Client: A methionine sits on a helix of my target, with a tyrosine one turn before it and an arginine one turn after. The protein is SSU72, the RNA polymerase II C-terminal domain phosphatase: MVRFAVICASNQNRSMEAHNVLLKNGFTVSSYGTGTMVRLPGPTIDKPNIYNFGTPYNDVYIELKGKDASLYQSNGLLLMLDRNRKIKTSPERFQESRKEFDVIITCEERCFDAVCEDLIQRGESHSNPVHVINVEIKDNYEEAMVGGRMILHLAKDIEQSKDLDEEIQPILDRFQQRYPNTSILHSVSFF

My starting minibinder is: RVPTREEVRRANPEEISRAIFEIAFYYNERYPDEDFDRFFELVKEARKNPSREKVLELLDVVE

Predicted complex (target, then binder):
């Protein structure tokens, strides 16, 4: 069983969609954000809702519903938070986790860079190689849903591999052929 | 829950916006393995220019 991590900035949309899809398909999966704070849409672009990582999805759901149920229903945020709270209690930060993974999938280059940097700083691990794969996904609900399906197809090919280190490049080549408009990055960490 | 066609026909602009998300989340939850590009293209268009007609089109797909 491959140990998957799926990662975006705030552990709200893209990583939670991928988490949900992989979990429902029987994969071993965890999810994280790499940001310093959770940022969610507010009434205007200059008034976001800001929370610490670890603030339960349910607490945020109740707060935003109380502030303006009409707004947060109509922009999809309450639906997203309701989905999230059914998966796990709260958003988690990758840099604060001590868990080890075989494959880490990030949803944007900044997250990819942050993960790769954090793995280097951990430096003292003697575990097996870690494959970090970035699948560039725009942060909106419909793109996250499409992205989750792409990640599911990638995860299926990875899970079926008998020698991932040998097979990863053909797997990524086939993935890129299937999704030619999607930008991907790949790095291997040995520590 | 997915709204009924009658609820969509009576819906105000905020209810139309909400319906788009409700249908998209419903489809996504029920068919997580389906690679139906047409549906997600329709969702993208409905988000860009919300209307009753576009929401009814989404309902046609999820039936």

Consultant: That is target M145, between Y141 and R149. All structures and outcomes here are predictions, untested by experiment.

Client: Take E29R+P32S+D33E+F40E. Binder E29 bonds to target N20 and K24, F40 rests on M145, V146 and R149, and P32 and D33 make little contact. Does affinity rise or fall?

Consultant: It likely falls sharply, and no reliable pose emerges. Putting charge against a greasy patch and arginine beside target K24 could both hurt.

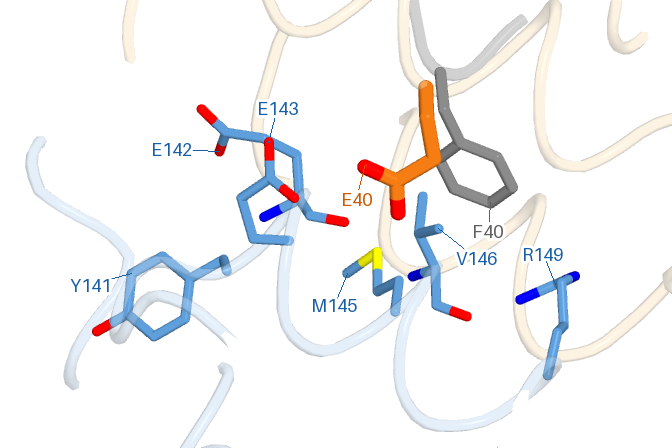
F40E (old side chain gray, new orange) overlaid on the earlier pose, near target M145, V146 and R149 (blue). Each close-up shows one of several predicted models, with close polar atoms joined by dashes; the text counts only contacts that most of the models share.

Client: Does R18K+E29A+K44N+R47Y outperform the start? Besides E29, it alters R18, against target Q73, and K44 and R47, paired with E143 and E142.

Consultant: No, it is predicted to do far worse. The binder shifts, K18 meets target L79, A29 lies against V21 and K24, and N44 and Y47 touch E142. Losing three salt bridges plausibly contributes.

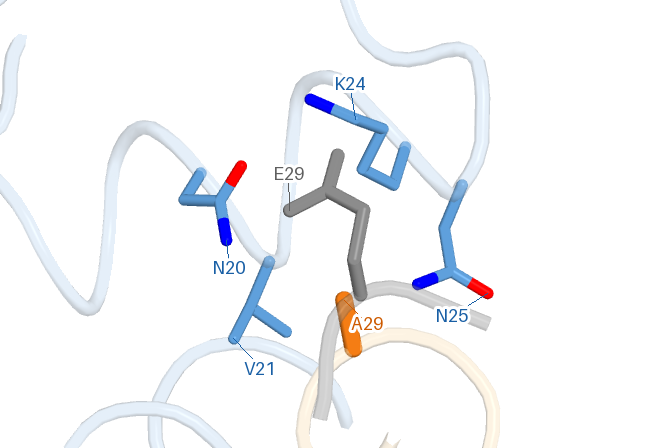
E29A near target N20, V21, K24 and N25, with the old binder overlaid on the new pose.

Client: Which way does E14L move affinity? E14 hydrogen-bonds to target S70.

Consultant: Probably neither way. Leucine only grazes target S70 and S74, so that bond seems dispensable. The start remains the working design.

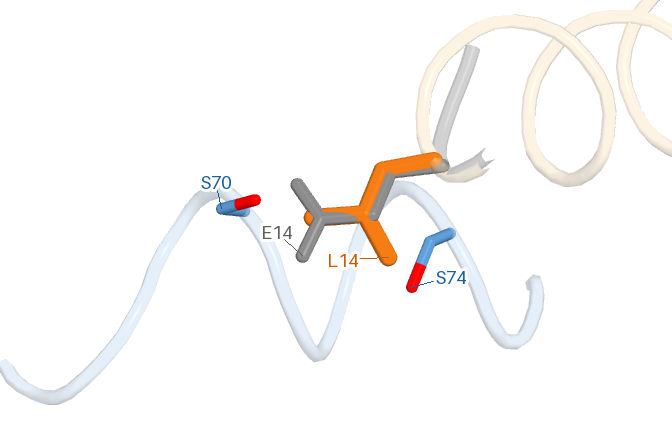
E14L beside target S70 and S74.

Client: Would binding suffer with F21L+E22M+F25Y+F40Q? F21 covers target S74, N75, G76 and Y141; F25 covers L79, M80, Y141 and M145. E22 grazes L79, and F40 sits as before.

Consultant: Yes, predicted binding suffers. M22 gains target L79, but L21 keeps only Y141, Y25 loses M80 and Y141, and Q40 touches just E142 and V146. Thinner nonpolar contact may explain it.

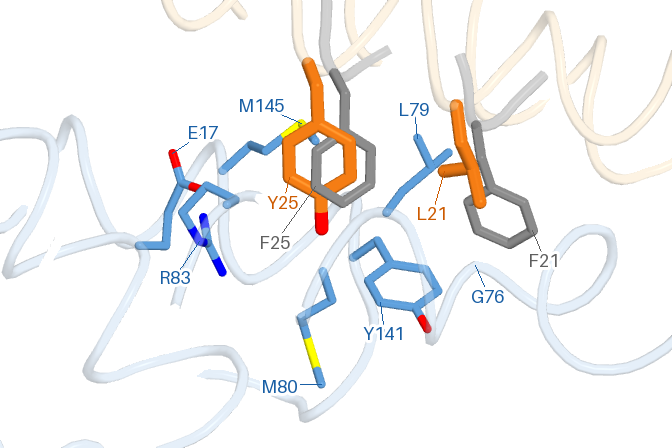
F25Y and F21L near target G76, L79, M80, Y141 and M145.

Client: How does R18Y+F21Y+E34D+F40Y change affinity? Three positions are familiar; E34 bonds to target R149 through the backbone.

Consultant: It probably lowers it. D34 keeps that bond and Y18 spreads over target Q73, S74 and L79, but Y21 loses S74 and Y40 retains only V146. The added hydroxyls may suit these surfaces poorly.

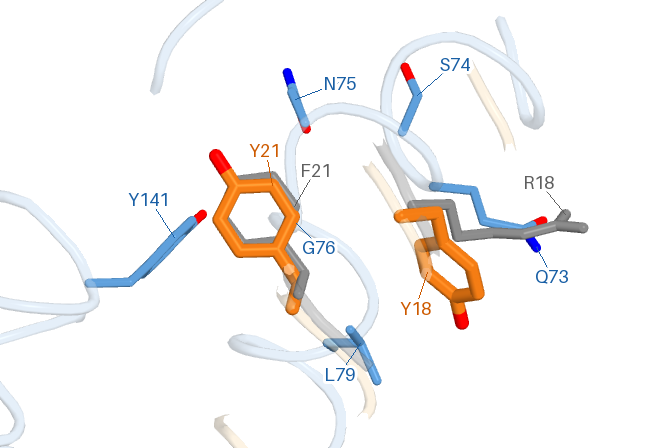
F21Y and R18Y near target Q73, S74, N75, G76, L79 and Y141.

Client: Is F25Y+N28T a gain or a loss? F25 fills the patch around target M80, while N28 touches M145 and hydrogen-bonds to E17 and R149.

Consultant: Likely a large loss, with no dependable pose. The hydroxyl may be unwelcome among nonpolar residues, and branched threonine favors helices less, but neither is isolated.

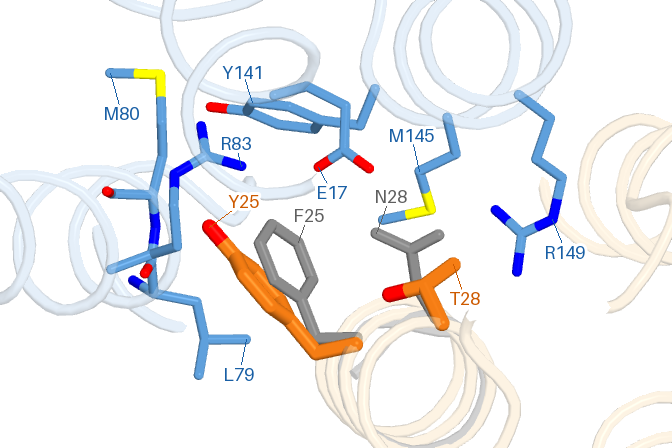
F25Y and N28T overlaid on the earlier pose, near target E17, L79, M80, M145 and R149.

Client: Does E34V+F40H beat the working design? E34 has its backbone bond to target R149, and F40 covers M145, V146 and R149.

Consultant: No, it is expected to fall far short. V34 loses the bond, H40 touches target E142 and V146, and the binder shifts, taking F25 and N28 off M145. Histidine may be too polar here.

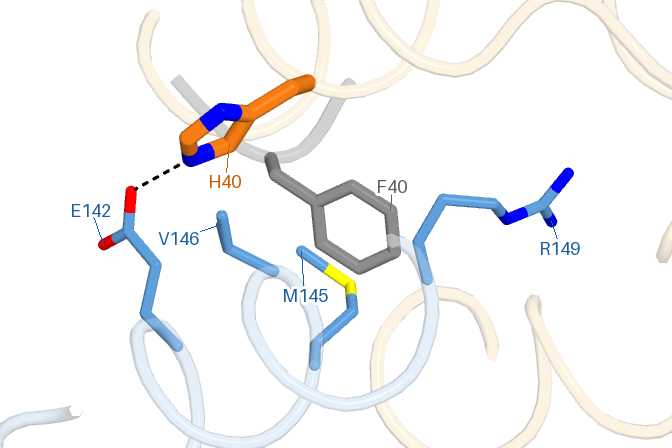
F40H near target E142, M145, V146 and R149.

Client: Predict the direction for A24L. A24 scarcely reaches target M145.

Consultant: Upward; affinity likely rises. Leucine settles against target M145, apparently filling space that alanine leaves empty. This candidate becomes the working design.

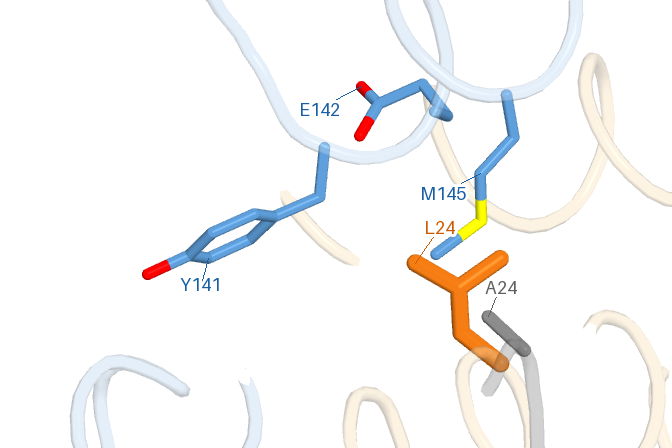
A24L near target Y141, E142 and M145.

Client: Would F21E+F25R+E29W+F40R harm binding? The phenylalanines cover the surface around target Y141 and M145, and E29 pairs with K24.

Consultant: Yes, severely in the prediction, leaving no trustworthy pose. Three nonpolar contacts turn charged and a salt bridge partner disappears, which probably overwhelms the interface.

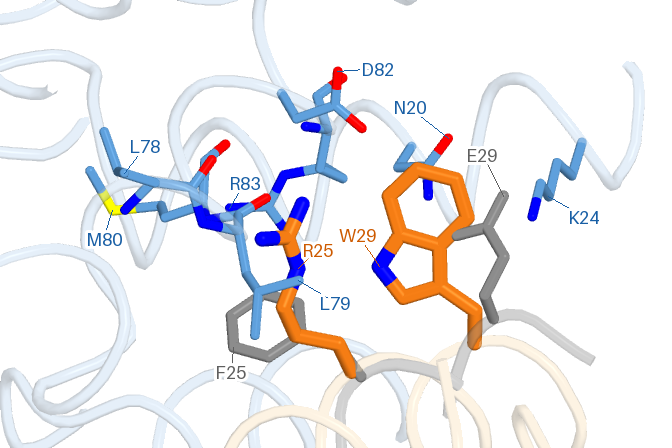
E29W and F25R overlaid on the earlier pose, near target N20, K24, L79, M80 and R83.

Client: What does S17K+F21L do? S17 now only brushes target S74, and F21 spans S74 through G76, plus Y141.

Consultant: It probably raises affinity, and both replacements carry forward. K17 has no lasting target contact, L21 touches N75 and Y141, and binder E22 gains a hydrogen bond to Q73. Other contacts vanish, so the reason is unclear. Leucine at 21 also appears in an earlier, weaker candidate, so context may matter.

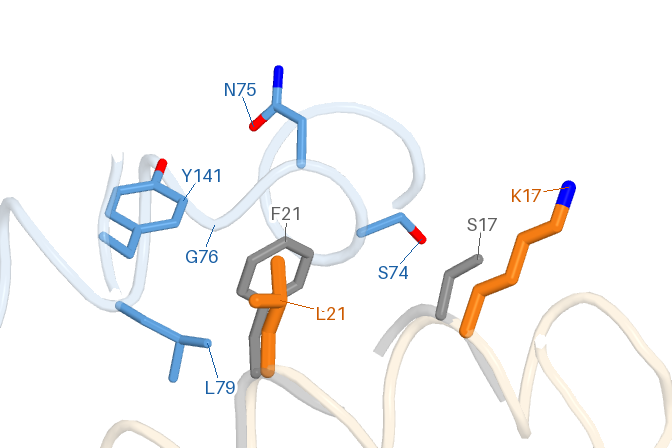
F21L and S17K near target S74, N75, G76 and Y141.

Client: Assess E29D, which shortens the acid bonded to target N20 and K24.

Consultant: Affinity probably holds. Aspartate makes the same bonds, so the shorter reach seems sufficient. The working design keeps E29.

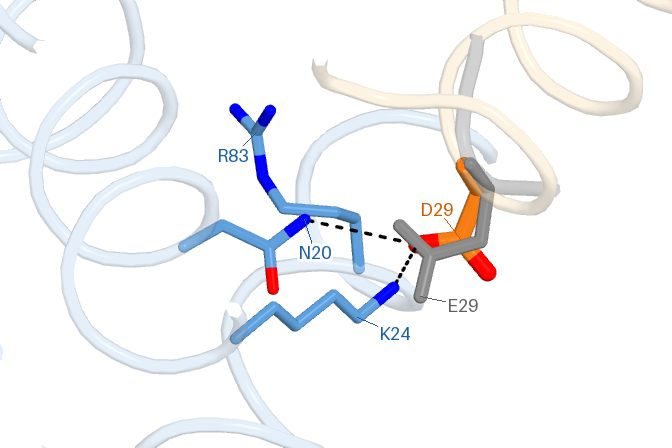
E29D near target N20 and K24.

Client: Is N28A an improvement? It removes the amide bonded to target E17 and R149.

Consultant: No, predicted performance is on par, and it is not adopted. Alanine still touches target M145 and bonds to R149 through the backbone, suggesting the amide is optional.

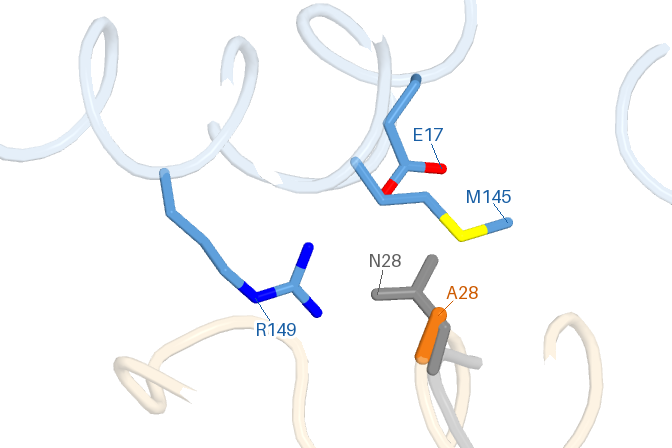
N28A near target E17, M145 and R149.

Client: Where does R18A+N28A+Y31L+F40M send affinity? R18 touches target Q73, Y31 has a backbone bond to R149, and N28 and F40 both touch M145 and R149.

Consultant: Likely upward, making this the working design. A18 lies against target Q73 and S74, A28 and L31 make backbone bonds to R149, and M40 touches E142 and V146. Binder D33 gains a salt bridge to R149. Flexible, nonpolar methionine may fit well, though no single replacement can take the credit.

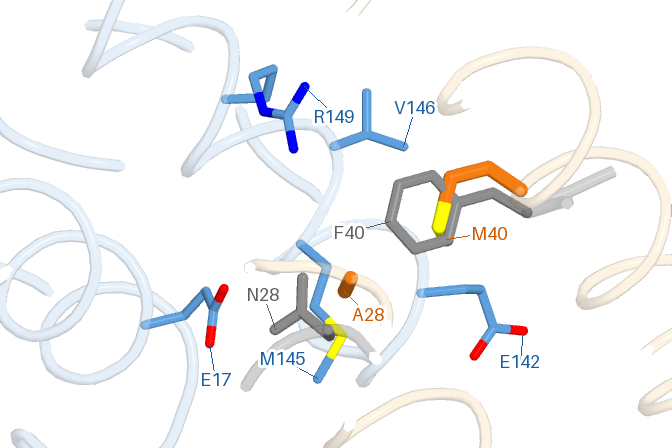
F40M and N28A near target E17, E142, M145, V146 and R149.

Client: Would binding suffer from R1Q+E29P? R1 pairs with target D82 but sits near positive K86; E29 still holds N20 and K24.

Consultant: No, it is expected to hold steady, and the working design stays. Q1 has no stable contact and P29 only skims the target. Relieving repulsion might offset the lost bonds, but the contacts leave that unsettled.

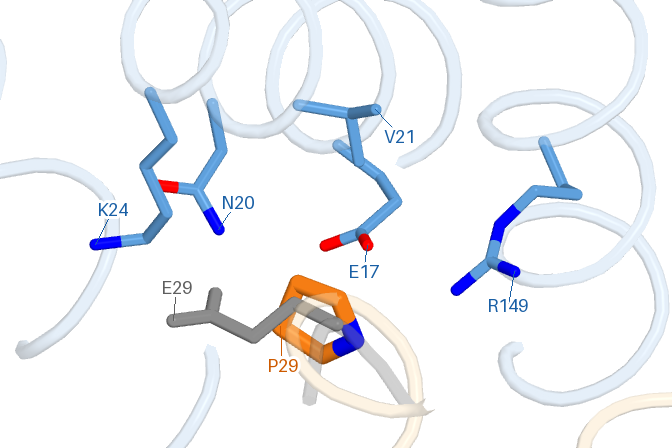
E29P near target E17, N20, V21, K24 and R149.

Client: How does F36D affect affinity? F36 leans on target V146 and R149.

Consultant: It probably lowers it. Aspartate makes no persistent contact, even with target R149 nearby, and binder A28 and D33 lose their bonds to that arginine. The ring seems to provide packing that a charge cannot replace.

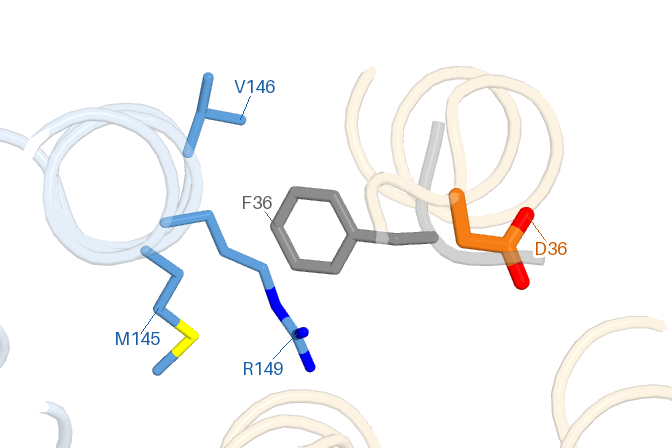
F36D near target M145, V146 and R149.

Client: Which design is best overall?

Consultant: The one carrying S17K+R18A+F21L+A24L+N28A+Y31L+F40M, predicted to bind far better than the start, with a confidently modelled interface: RVPTREEVRRANPEEIKAAILEILFYYAERLPDEDFDRFMELVKEARKNPSREKVLELLDVVE

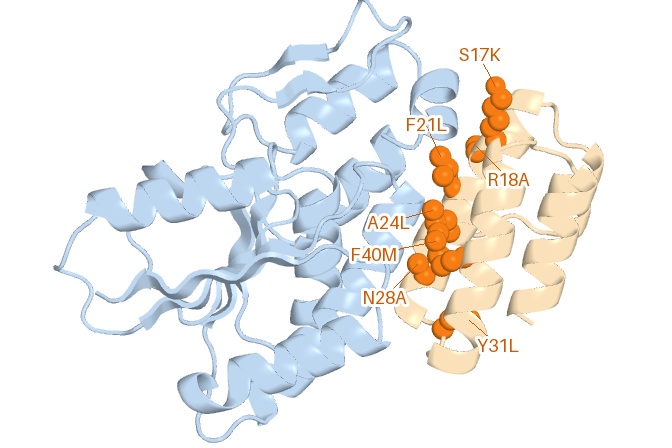
The final complex, target pale blue and binder pale orange, with changed side chains as orange spheres.

Client: What does this target want from a binder?

Consultant: The predictions favor a nonpolar center: binder L24 against target M145 and Y141, F25 across L79, M80, Y141 and M145, and F36 against V146 and R149. Single replacements support positions 24 and 36; the case for F25 rests on combinations. Leucine at 21 and methionine at 40 suit the flanks, and alanine suffices at 28.

Around that center, the best model pairs binder K44 and R47 with target E143 and E142, and binder D33 with target R149 and R178. Positions 14 and 29 appear more forgiving. The predictions argue against acid at 36 and, less directly, against polar or charged side chains at 21, 25 and 40, or removing several salt bridges together.